# Sequence edits in a minibinder for a Chitinophaga immunity protein

The target is immunity protein 53 of a polymorphic toxin system from Chitinophaga.

Target sequence: MMKVFYCDYNTNNSIASDEPVQMTLMEALQSFHDITEFEDNFWGLVAPGEGCLQFMNTGEDTWVADIPDKGKNGSHVKKCTFEESLDLVKEVYNQGGLVVPRDWEFEKW

Starting binder sequence: MTKKELRNEIARKARRQVRALFKSNIDEYNFSSDESEIYDIDVTVEVDGKEYPVQVTANASTPLAIEAHITDLDESLLDQ

Folding the sequences together gives this model.
């Protein structure tokens, strides 16, 4: 299980990012499916070791995956479809942790 | 533009302005994983040449995403 947070600004459905909720993979995927395609809506998880993987909608089927890296003062980012975003979540659950992929871009803060 | 569309655009611009502020000032804001930090921030956003002062309540908990909500907007400004 991992801690999940999200915000849907269109429906006001949310789990506060400072009070994430433990979820199974199935619960996590369902909660992500329930997020509407509304710009700035986000869904995220906190993996063991305090890693964060989060996704923000930028319009329709376009999401930006974001792994904050406070030590480098920036985020590792990748543009994803919704389906690609779900696949990343499944991968994190299957691995039991978050590993920053090598081919993601870096966005300095 | 409808009132709802205008409110959404104001909110979107305000959220993005606050998010950018936190990211550019990471040393100033507490991103501790063990405590939440809630900030009330006054911003002014522009839509179609008109300015809208708003208050944003932002949750800057670390390592979590920055969550921001509009908490003060004068609705009468949407009537023009």
């Amino acid at each position: 299980m991992m801690k999940v947070f999200y915000c849907d600004y269109n429906t006001n459905n949310s789990i506060a990012s400072d009070e994430p909720v433990q979820m199974t993979l199935m619960e996590a995927l369902q909660s992500f499916h329930d997020i509407t395609e509304f710009e700035d809506n986000f869904w995220g998880l906190v993996a063991p070791g305090e890693g964060c993987l989060q996704f923000m909608n930028t319009g329709e089927d376009t999401w930006v995956a974001d792994i904050p890296d406070k030590g480098k003062n920036g985020s590792h980012v990748k543009k994803c479809t919704f389906e690609e975003s779900l696949d990343l979540v499944k991968e994190v659950y299957n691995q039991g942790g978050l590993v920053v992929p090598r081919d993601w871009e870096f966005e300095k803060w | 533009m409808t009132k709802k569309e205008l409110r959404n655009e104001i909110a979107r611009k305000a959220r993005r302005q606050v998010r950018a502020l936190f990211k550019s000032n990471i040393d100033e804001y507490n991103f501790s994983s063990d405590e939440s930090e809630i900030y009330d921030i006054d911003v002014t956003v522009e839509v179609d040449g008109k300015e809208y002062p708003v208050q944003v309540t932002a949750n800057a908990s670390t390592p979590l995403a920055i969550e921001a909500h509009i908490t003060d907007l004068d609705e009468s400004l949407l009537d023009q």

Structures and outcomes alike are computed, so a prediction rather than an assay decides how each design ranks.

## R19M/E67D

R19M/E67D ranks lower than the starting design. In the binder's first helix, M19 keeps the arginine's contact with target M56. In the third strand, D67 hydrogen-bonds to target S17, which E67 only grazes, but lies near the like-charged target D18. Repulsion there may contribute, as may a lost hydrogen bond between binder S36 and D18.

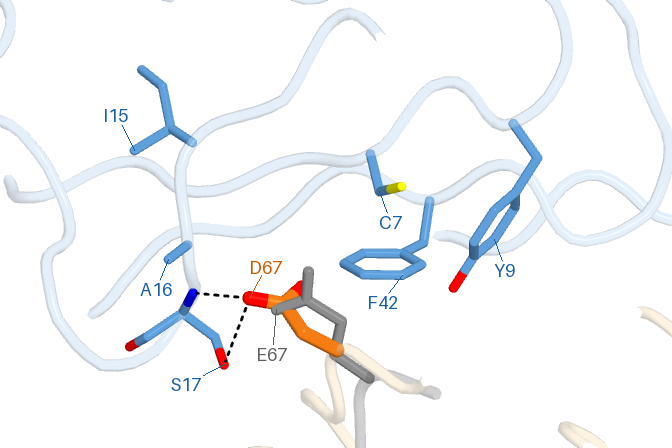
E67D near target Y9, S17 and F42, with the old side chain gray, the new one orange and target residues blue. The close-ups each come from a single predicted structure, whose polar contacts are dashed; the text follows the consensus of the predictions, so the two can differ.

## R15Y/L64T

R15Y/L64T is far less likely to bind, by the model, and yields no reliable pose. In the starting helix, R15 rests against target Y9 and forms a salt bridge with target D40, which tyrosine cannot reproduce. Loop residue L64 only brushes target Q54, so the lost charge is the likelier cause.

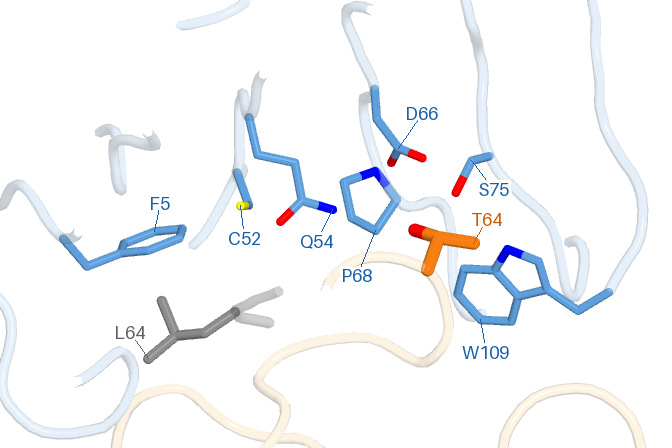
L64T laid onto the earlier pose, near target C52, Q54 and D66.

## I66T

I66T is predicted to be harmless but is not kept. The loop isoleucine hardly reaches target F42, while T66 hydrogen-bonds to target Y9 through its backbone. This and new contacts from binder T62 and L64 bring no net gain.

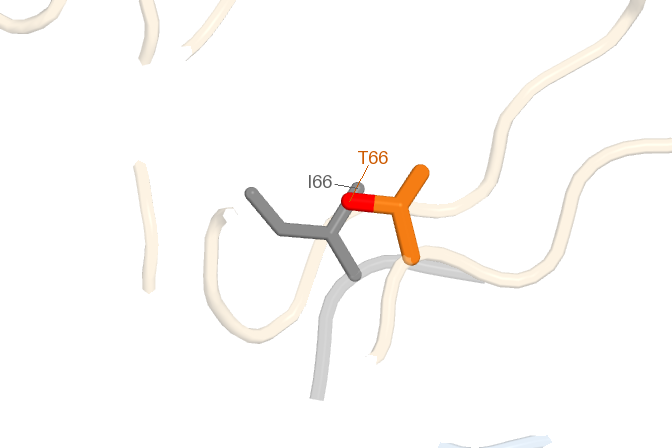
I66T, with no target residue close enough to be drawn.

## S36N/T62E

The loop pair S36N/T62E ranks about level with the starting design, which remains the current lead. N36 still touches target D18 but lacks the serine's hydrogen bond, suggesting that bond is dispensable. T62 has no stable partner, and E62 only skims target S17 and K70.

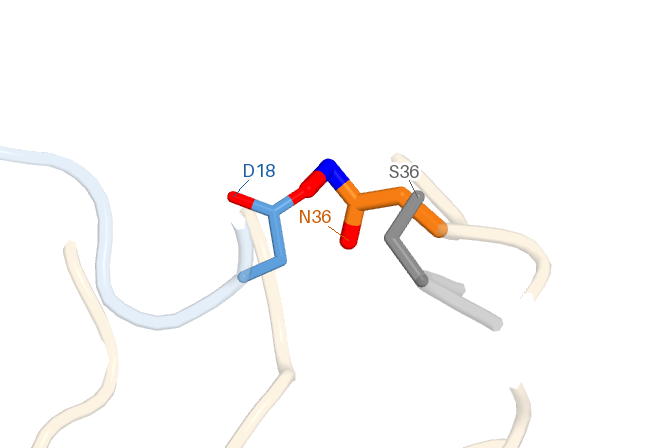
S36N beside target D18.

## R15Y/F31L

R15Y/F31L is far inferior by the score, with no dependable pose. Loop residue F31 makes only glancing contact with target K70, whereas replacing R15 again removes the bridge to target D40. Two similar outcomes sharing R15Y implicate the arginine, though neither isolates it.

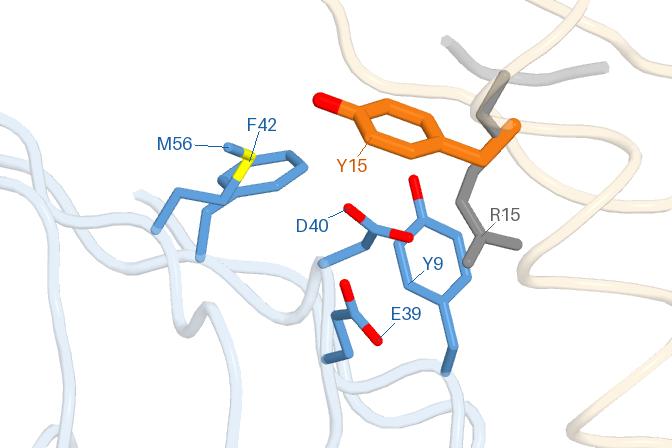
R15Y near target Y9, E39 and D40.

## N8Q/E37S/A65I

N8Q/E37S/A65I is predicted to improve binding and becomes the current lead. In the first helix, the longer Q8 retains contact with target F38 and adds a hydrogen bond to target N10. Loop position 37 has no stable partner before or after.

Loop residue A65 touches target F5 and F42 and makes a backbone hydrogen bond to target Q54. The larger I65 instead spreads across target F42, Q54, F55 and M56, a largely nonpolar patch suited to an aliphatic side chain. The pose also shifts, bringing binder T62 against target P68 and W109, so credit cannot yet be assigned.

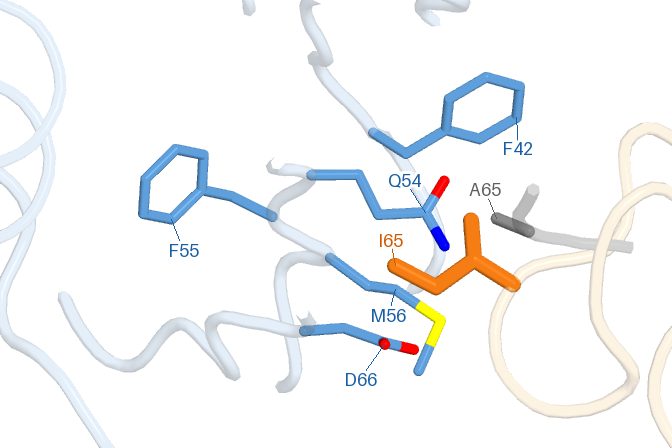
A65I near target F42, Q54, F55 and M56, with the old binder laid onto the new pose.

## I26M

I26M leaves the ranking essentially unchanged and is not adopted. Both loop side chains lie against target W109, whose broad ring appears to accept branched and unbranched hydrophobic partners.

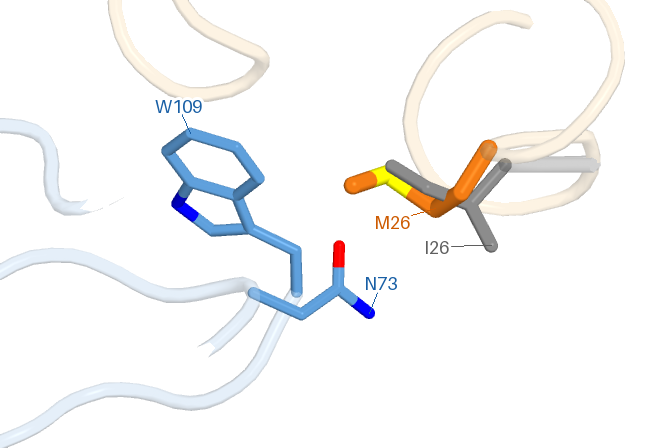
I26M near target N73 and W109.

## I65A

Reverting with I65A is predicted to impair binding. Alanine keeps target F42 and regains the backbone bond to Q54, but gives up F55 and M56, while binder T62 leaves target P68 and W109. This single edit shows that I65 contributes to the current lead, probably by filling the patch more fully.

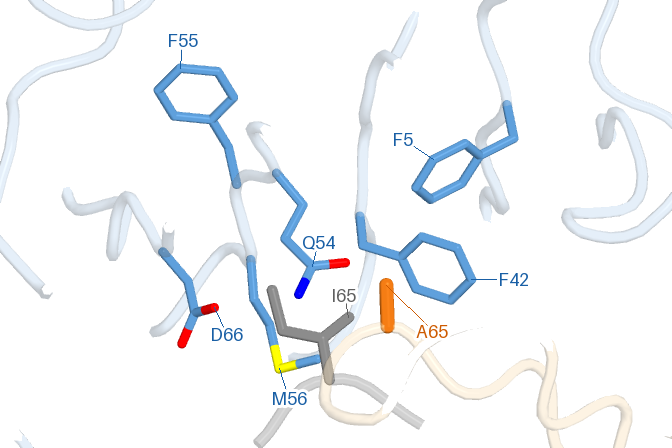
I65A near target F42, Q54, F55 and M56.

## R16N

R16N is inferior to the current lead by the score. From the first helix, R16 forms salt bridges with target E39 and D40. The shorter, neutral N16 cannot, and in a different pose it hydrogen-bonds to target E107 and touches W109. The positive charge likely helps hold the helix at the acidic pair.

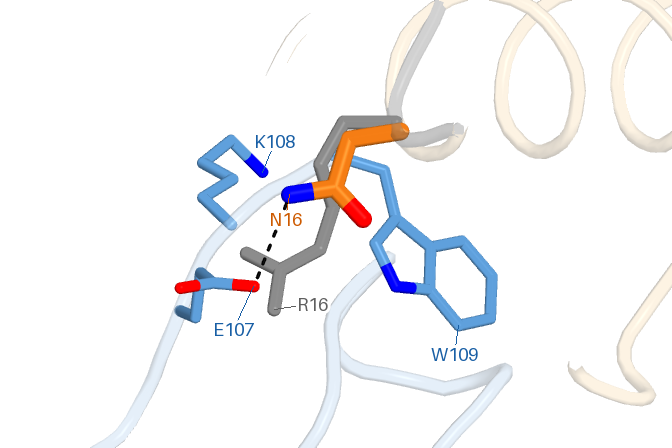
R16N near target E107 and W109, with the old binder laid onto the new pose.

## T62S

T62S ranks higher and becomes the current lead. Like the threonine, S62 hydrogen-bonds to target Q54 and contacts P68 and W109, but it adds a hydrogen bond to target D66. Removing the methyl group may let this loop hydroxyl reach both polar partners. Binder I38 also gains contact with target D18.

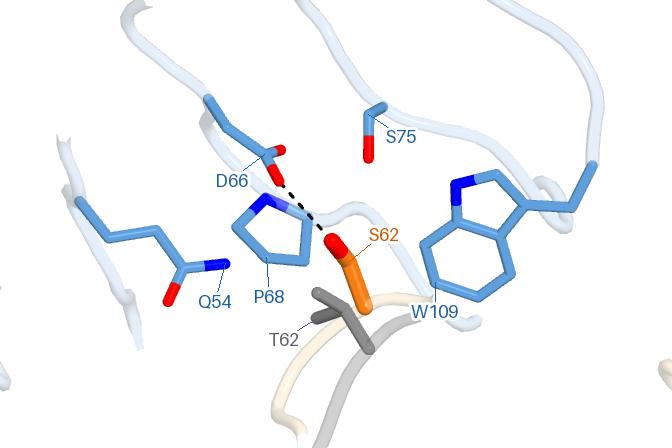
T62S among target Q54, D66, P68 and W109.

## I65T

I65T is predicted to be about neutral, and isoleucine stays. T65 keeps target F42 and Q54, loses F55 and M56, and hydrogen-bonds to target D66, while binder S62 loses its bond to Q54. Since threonine is tolerated and alanine ranks lower, a branched side chain may suffice, with a polar bond offsetting reduced nonpolar contact.

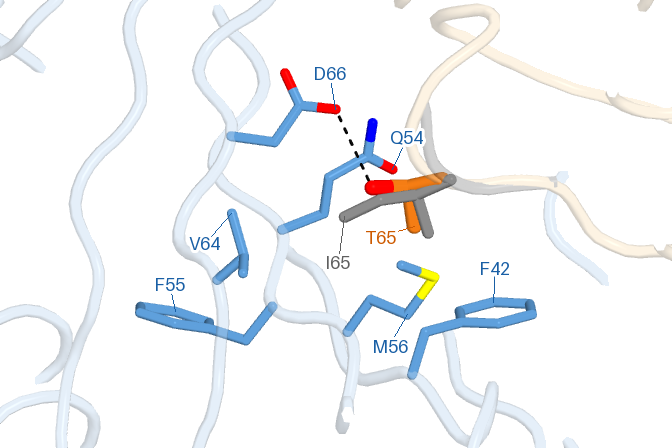
I65T near target F42, Q54, M56 and D66.

## F31N/I66G

F31N/I66G is predicted to be very harmful. In the current lead, F31 lies against target W109 and I66 makes a backbone hydrogen bond to target Y9. N31 and G66 lose both interactions, and binder S62 loses its bond to target D66. Removing an aromatic partner and loosening the loop with glycine are both plausible causes.

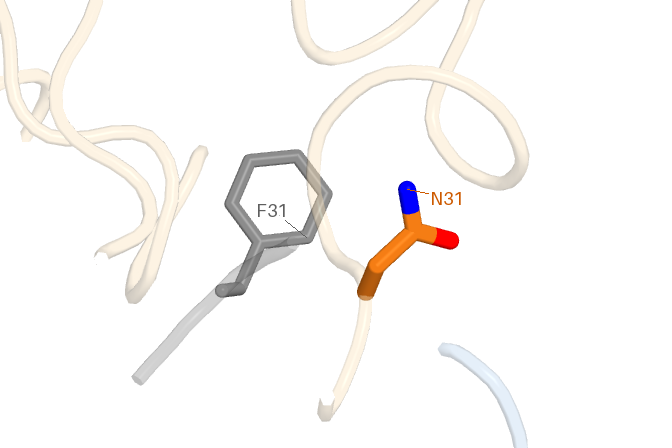
F31N with the old binder laid onto the new pose and no target residue close enough to be drawn.

## P63R/E67K

P63R/E67K ranks far lower, and the pose shifts. Loop residue P63 contacts target W109, whereas R63 turns to target E50, Q54 and P68. In the current lead, E67 hydrogen-bonds to the side chain and backbone of target S17 and touches F42; K67 contacts only target C7. Lysine cannot replace a carboxylate as an acceptor, and losing proline may relax the loop, but the two effects are not separated.

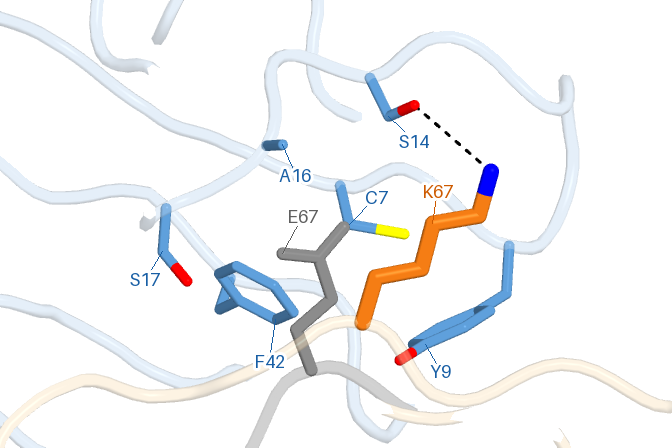
E67K near target C7, S17 and F42.

## Q8N/I26V/I65A

Q8N/I26V/I65A makes binding much less likely, by the model. N8 loses the glutamine's slight contact with target Y9, N10 and F38, while V26 preserves contact with target W109. A65 retains only target M56 from the isoleucine's patch. Because I65A alone is predicted to be harmful, it probably explains part of the drop.

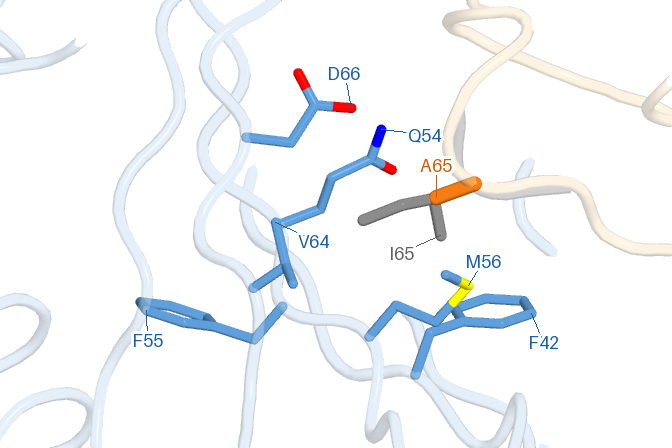
I65A near target F42, Q54, M56 and D66.

## R16F/F31M/E35A

R16F/F31M/E35A is predicted to impair binding severely. F16 trades the salt bridge with target E39 for contact with target E107 and W109, and M31 loses the phenylalanine's contact with W109. E35A removes a loop charge near the like-charged target D18, but any relief is evidently outweighed. The result agrees with R16N, although the other edits may contribute.

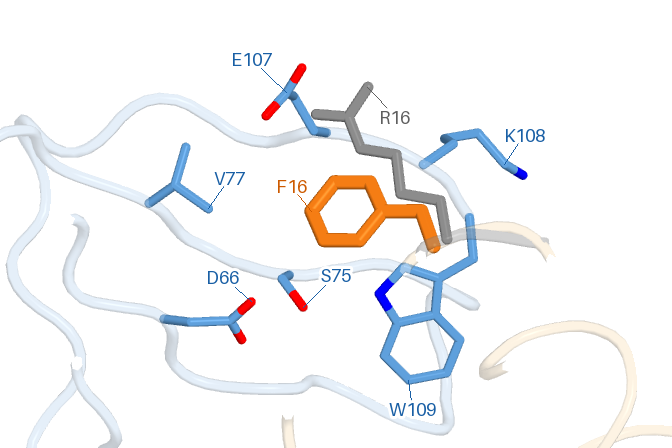
R16F near target E107 and W109, with the old binder laid onto the new pose.

## R12S

R12S ranks about the same and is not carried forward. R12 bridges to target E39 in the starting design but only grazes D40 in the current lead, as does S12. This helix charge therefore appears expendable in the present pose.

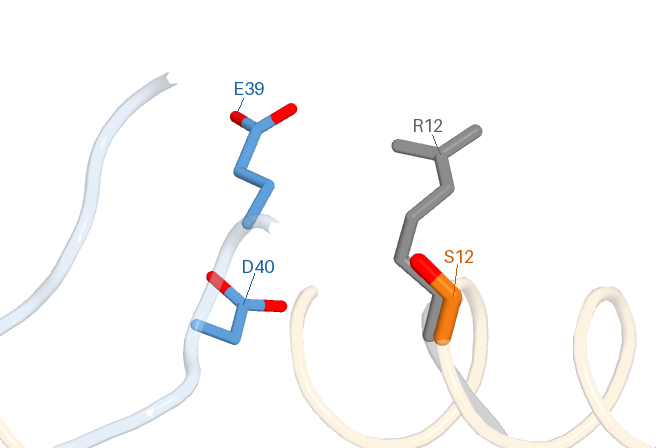
R12S near target E39 and D40.

## I26V/S33A

I26V/S33A is superior by the score and becomes the current lead. V26 maintains contact with target W109. Loop residue S33 only brushes target S17, D18 and V46, whereas A33 settles against target C52, and binder L64 gains contact with target S75. A methyl group plausibly suits the nonpolar cysteine better than a hydroxyl, though neither edit is tested alone.

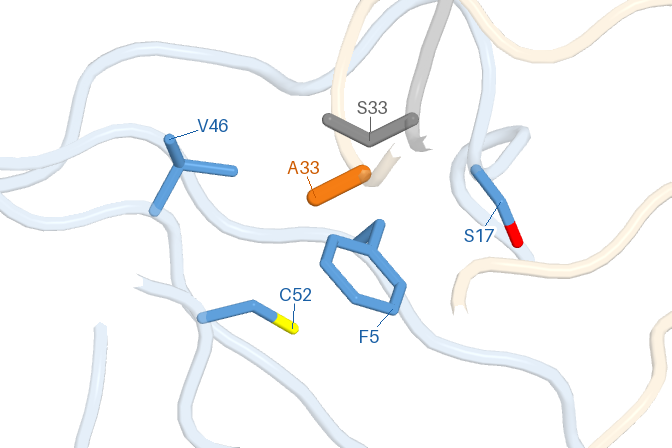
S33A near target F5, S17, V46 and C52.

## P63H/I66V

P63H/I66V ranks far below the current lead. H63 moves from the proline's partner, target W109, to target C52, and V66 loses the backbone bond to target Y9. In the shifted pose, binder A33 leaves C52 and S62 loses its bonds to target Q54 and D66. Both designs replacing P63 shift the pose, suggesting that proline organizes this loop, but each includes a second edit.

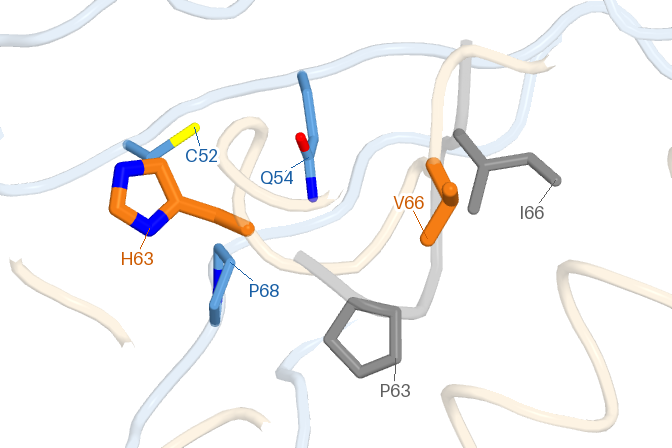
P63H/I66V near target C52, Q54 and P68, with the old binder laid onto the new pose.

## Final design and target preferences

The best design carries N8Q/I26V/S33A/E37S/T62S/A65I. It ranks far above the start and has a confidently predicted interface.

Final binder sequence: MTKKELRQEIARKARRQVRALFKSNVDEYNFSADESSIYDIDVTVEVDGKEYPVQVTANASSPLIIEAHITDLDESLLDQ

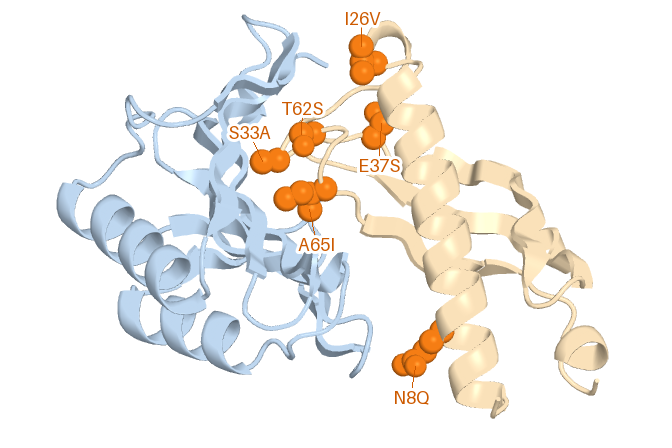
The final complex, with the target pale blue, the binder pale orange and side chains that differ from the start as orange spheres.

The predictions favor arginines at binder positions 15 and 16, facing target E39 and D40. They also favor a branched side chain at 65, either isoleucine or threonine, against target F42 and Q54, and serine at 62 to bond with target Q54 and D66. Single edits support the choices at 16, 62 and 65.

Target W109 gathers nonpolar binder residues: valine, isoleucine or methionine at 26, with F31 and P63. Binder A33 meets target C52, E67 accepts hydrogen bonds from target S17, and the backbone at 66 and 68 bonds to target Y9.

The modelled results argue against removing the charge at 16 or shrinking 65 to alanine. On the weaker evidence of combined edits, they also discourage replacing R15, F31, P63 or E67, or placing glycine or valine at 66.